Designing a nanobody against an NAD(+) synthetase

A glutamate on a helix, about one turn from an arginine, marks a mixed-charge patch on the target, the NH(3)-dependent NAD(+) synthetase (nadE) of Coprothermobacter proteolyticus. All structures here are modelled, and every effect on binding is computed rather than measured.

Target sequence: MNTAMEETQRIEQFLRKALVSERKHGYLIGVSGGLDSAVVLKLLVQAVGKENVLGLILPDRDTEKKSTTLARSLLEQEKVPYKVISMTPLLRHLGVYKDMPLFLLPTRGLKESIVRRFYNDYTKKLNKPVFFAQWEEPPTQLPYFYEGIAYYRIKHRVRMATLYYYAEKNDYLLVGCTNLSERLIGFYVKYGDDVCDVAPIAHLYKTEVRQLSEYLSVPEDIRNRPPSPDLIPGITDEYSLGINYETLDQILAGLEEGKTAEDLKQLFPADIVELVINQVKFTQKLEGKPYMLKRA

Starting nanobody: DVQLVESGGGLVQPGGSLRLSCAASGRTFYEYAVGWFRQAPGKEREFIGAISYSGDSTYYAVSEKGRFTISRDNSKNTLYLQMNSLRPEDTAVYYCAAEPGWYDLEDSSEYDYWGQGTLVTVSS

Residues are numbered sequentially along each chain, not by an antibody scheme. Each variant is made from the baseline, the best design so far. Initially that is the starting nanobody, which has no reliable placement on the target.

1. What does Y30S/Y32D do in the binder's CDR1 loop? Prediction: The variant binds as poorly as the baseline in the model. Exchanging these aromatic rings for small polar side chains leaves the nanobody without a clear binding mode.

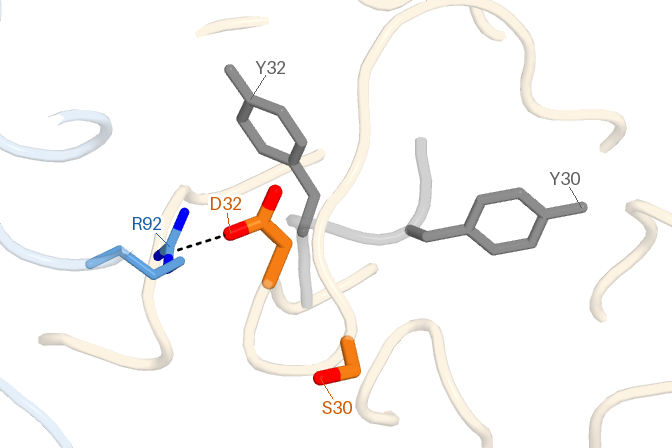
Y30S/Y32D near target Arg92, with the old binder overlaid on the new pose, old side chains gray, new ones orange and target residues blue. Here and below, any dashes link polar atoms that lie close in one sampled model; the text counts only contacts that most of the models share.

2. What if Y30S is paired with a CDR3 substitution, as Y30S/W102Y? Prediction: It is an equally poor predicted binder. With either ring at position 102, the placement is too uncertain to interpret.

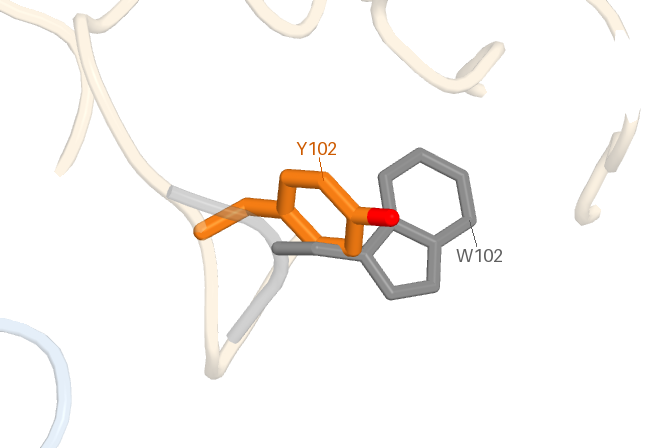
W102Y, with the old binder overlaid on the new pose.

3. How does Y30S/T58I fare? Prediction: Predicted binding stays just as poor. Making this CDR2 position more hydrophobic yields no settled interface, and the starting design remains the baseline.

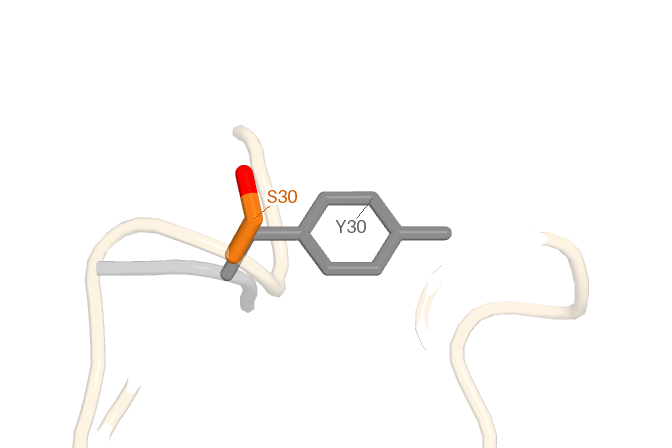
Y30S in close-up.

4. What follows from Y30S/Y53H? Prediction: Predicted binding is far stronger. The nanobody now takes a defined position, with His53 in CDR2 resting against target Arg72 and Glu76 and hydrogen-bonding to the latter. A compact ring that can donate a hydrogen bond plausibly suits this carboxylate. Binder Ser30 makes no lasting contact and did not rescue earlier variants, which points toward His53, although neither substitution is tested alone. Both enter the baseline.

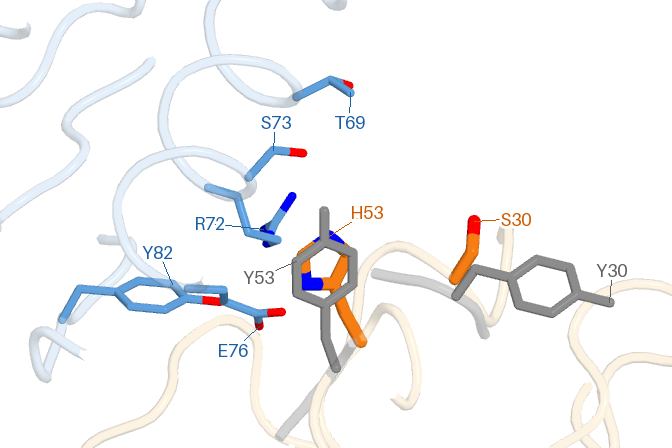
Y30S/Y53H with target Thr69, Arg72, Ser73, Glu76 and Tyr82.

5. How does A33G/H53Y compare? Prediction: It is predicted to bind far worse. The defined pose disappears, along with the contacts of binder His53. Ala33 in CDR1 has no steady contact to lose, but glycine could loosen the loop, so either substitution may be responsible.

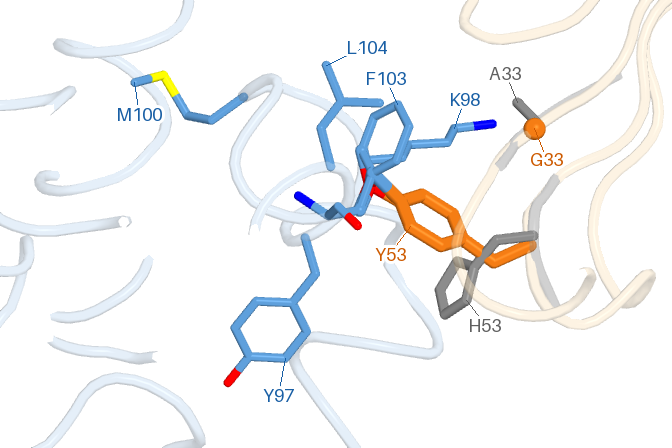
A33G/H53Y with target Tyr97, Lys98, Met100, Phe103 and Leu104, the old binder superimposed on the new pose.

6. And V34M/H53Y? Prediction: This variant comes out far behind in the prediction, again without a dependable pose. Binder Val34 does not engage the target, though a longer methionine might disturb the nanobody's own packing. Losing His53 is the feature shared with variant 5.

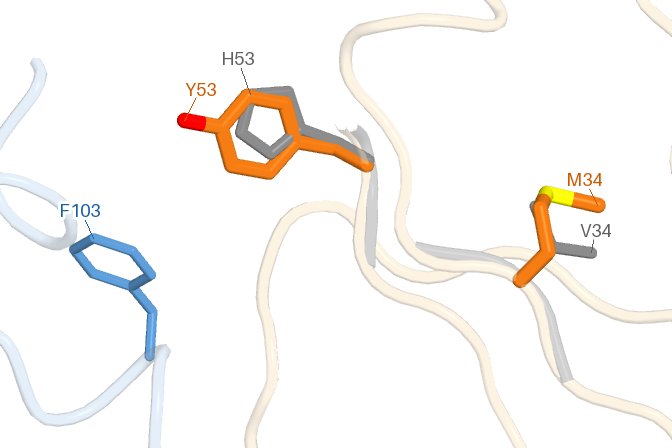
V34M/H53Y near target Phe103, the old binder superimposed on the new pose.

7. What is the effect of E31D/W102L? Prediction: Predicted binding is far weaker, and the placement becomes uncertain. In the baseline, binder Glu31 forms a salt bridge with target Lys65 and a backbone hydrogen bond to Arg72. Binder Trp102 lies against target Tyr82, and their backbones hydrogen-bond. Aspartate may be too short for the bridge, and leucine lacks the broad indole face, but the two effects cannot be separated.

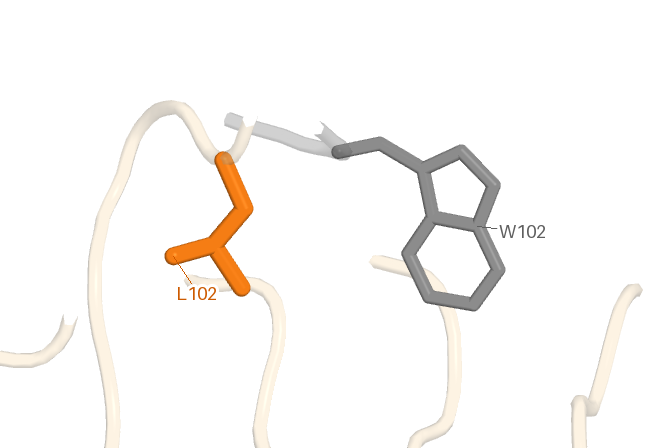
W102L, with the old binder overlaid on the new pose.

8. Where does H53Y/D112E land? Prediction: It comes out ahead in the prediction and becomes the baseline. Binder Tyr53 still lies against target Arg72 and Glu76, but hydrogen-bonds to the backbone of Ser73 instead of to Glu76. Binder Ser57 loses its hydrogen bond to target Lys79. Tyrosine is therefore compatible with this site, despite variants 5 and 6. The difference may lie in binder Glu112, perhaps through the shape of CDR3, since neither residue at 112 holds a target contact.

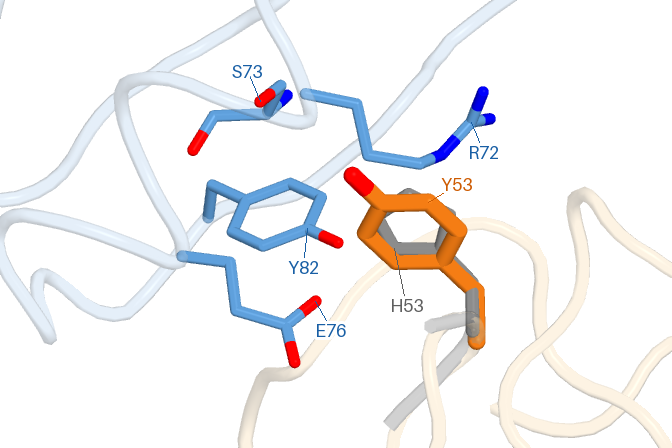
H53Y with target Arg72, Ser73, Glu76 and Tyr82.

9. What happens with D56R/E112D? Prediction: It is a far poorer predicted binder. Binder Asp56 sits near the similarly charged target Glu76, so arginine might seem complementary, yet no reliable pose remains. The accompanying return to Asp112 prevents a verdict on arginine itself.

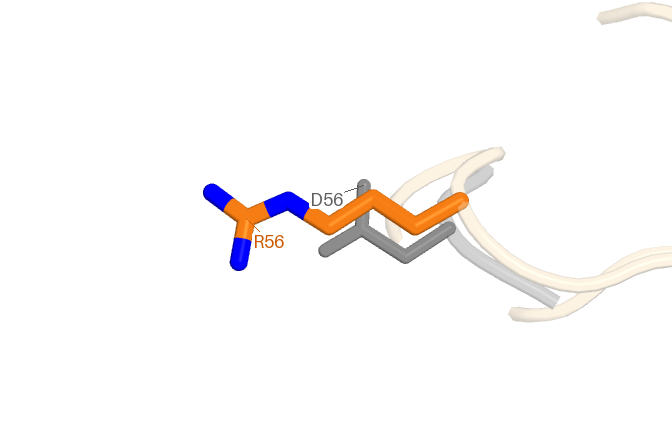
D56R, with the old binder overlaid on the new pose.

10. What about R27Y/E112D? Prediction: The variant is predicted to bind far worse and has no settled placement. Neither binder Arg27, in CDR1, nor Glu112 steadily touches the target in the baseline, so their contacts do not explain the loss.

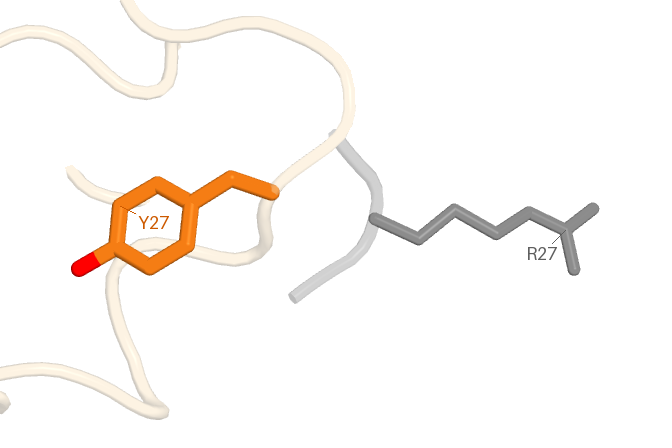
R27Y, with the old binder overlaid on the new pose.

11. How does E106Y/E112D fare in CDR3? Prediction: Predicted binding is far weaker. The pose dissolves although neither position has a persistent target contact. Variants 9 to 11 all pair binder Tyr53 with Asp112, as do variants 5 and 6, suggesting that this combination is the liability.

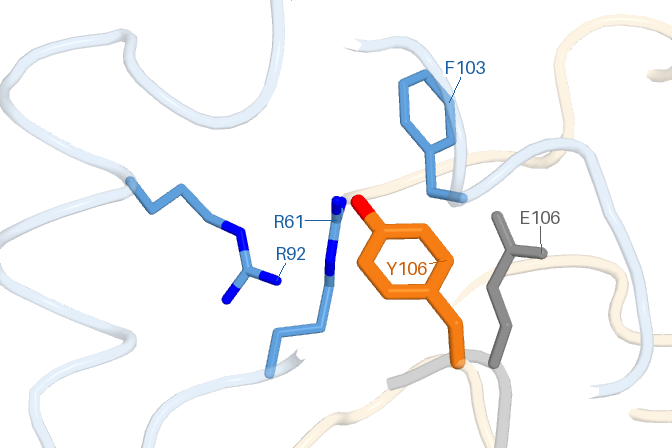
E106Y with target Arg61, Arg92 and Phe103, the old binder superimposed on the new pose.

12. What does R27F/E99Q/P100E/E112K do? Prediction: It is a better predicted binder, and all four substitutions are carried forward. In CDR3, Glu100 keeps proline's packing against target Val84 but loses its backbone hydrogen bond to Arg72, while binder Glu31 gains packing against that arginine. Positions 27, 99 and 112 have no steady contact before or after. Replacing proline may let the loop settle differently, but no single substitution can take the credit. Position 112 evidently need not be acidic.

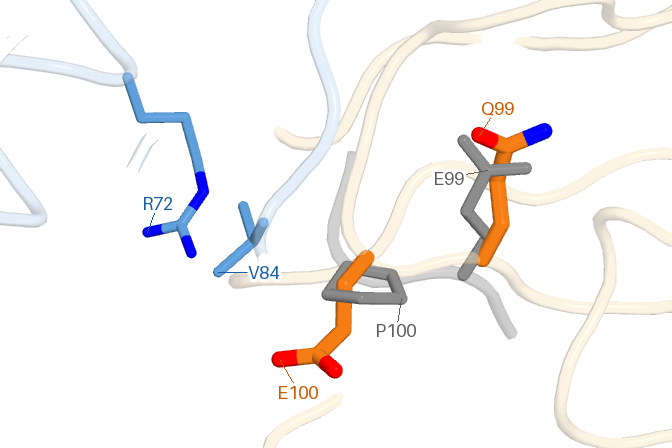
E99Q/P100E with target Arg72 and Val84.

13. How does S30D/Y111W/K112R compare? Prediction: Predicted binding is about the same, so the baseline stays. None of these positions engages the target, but contacts shift elsewhere. Binder Glu100 gains a salt bridge to target Arg72 and a backbone-to-backbone hydrogen bond with Val84. Binder Ser57 replaces Ser54 in hydrogen-bonding to target Glu76, and binder Asp56 no longer sits near that charge. Binder Tyr53 loses its bond to target Ser73. The gains and losses may cancel.

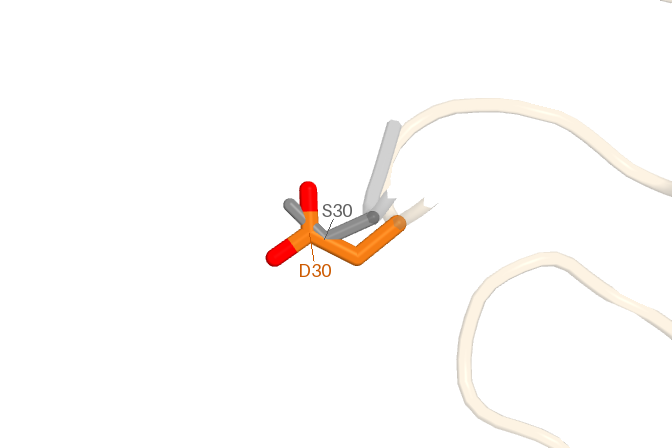
S30D in close-up.

14. What results from D56E/Y111F/K112R? Prediction: It comes out roughly level in the prediction and is not kept. Binder Glu56 still puts a negative charge beside target Glu76, and positions 111 and 112 remain out of steady contact. Binder Glu100 gains the same bonds as in variant 13, without evident benefit.

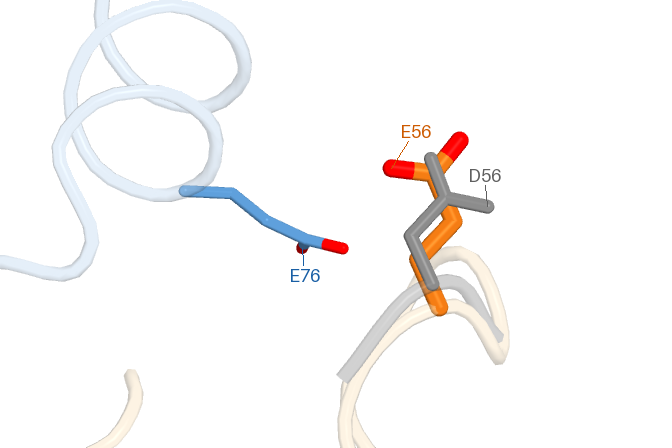
D56E with target Glu76.

15. What does Y111F do alone? Prediction: Predicted binding is essentially unchanged, and the baseline stands. Neither ring holds a target contact, so the hydroxyl appears dispensable. Binder Glu100 again gains its bonds to target Arg72 and Val84, showing that extra modelled contacts need not mean a better design.

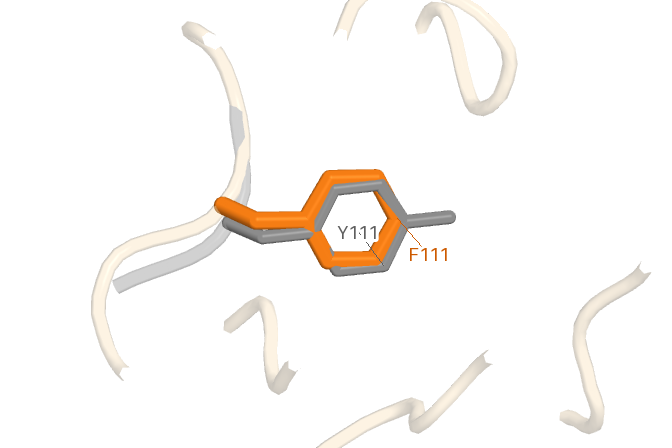
Y111F in close-up.

The best design overall is variant 12, which differs from the start by R27F/Y30S/E99Q/P100E/D112K. It is predicted to bind far better than the start, with moderate confidence in its interface.

Final sequence: DVQLVESGGGLVQPGGSLRLSCAASGFTFSEYAVGWFRQAPGKEREFIGAISYSGDSTYYAVSEKGRFTISRDNSKNTLYLQMNSLRPEDTAVYYCAAQEGWYDLEDSSEYKYWGQGTLVTVSS

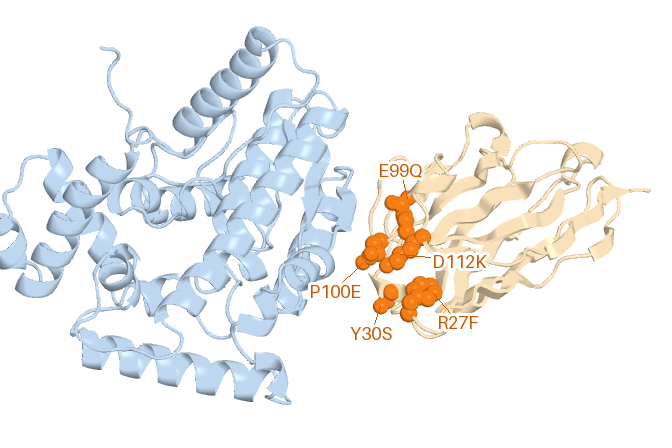
The final complex, with the target pale blue, the binder pale orange and side chains that differ from the start as orange spheres.

Against the target's helical surface, the predictions favor an acidic binder Glu31 reaching target Lys65, a polar ring at binder position 53 lying against target Arg72 and Glu76, and small hydrogen-bonding residues, binder Ser52 and Ser54, beside that glutamate. Binder Asp56 is tolerated nearby despite its like charge.

Along the target's strands, they favor large aromatics and acids from CDR3. Binder Trp102 pairs with target Tyr82, while binder Tyr103 rests against target Leu54 and Lys83 and hydrogen-bonds to Asn170. Binder Glu100 meets target Val84, and binder Glu110 forms a salt bridge with target Lys83. The roles of binder positions 52, 54, 103 and 110 rest on the modelled structure alone.

The predictions argue against shrinking binder Glu31 and Trp102 together, and against combining Tyr53 with Asp112. Tyr53 gives a defined interface only alongside glutamate, lysine or arginine at 112, so a longer side chain appears preferable there even without a steady target contact.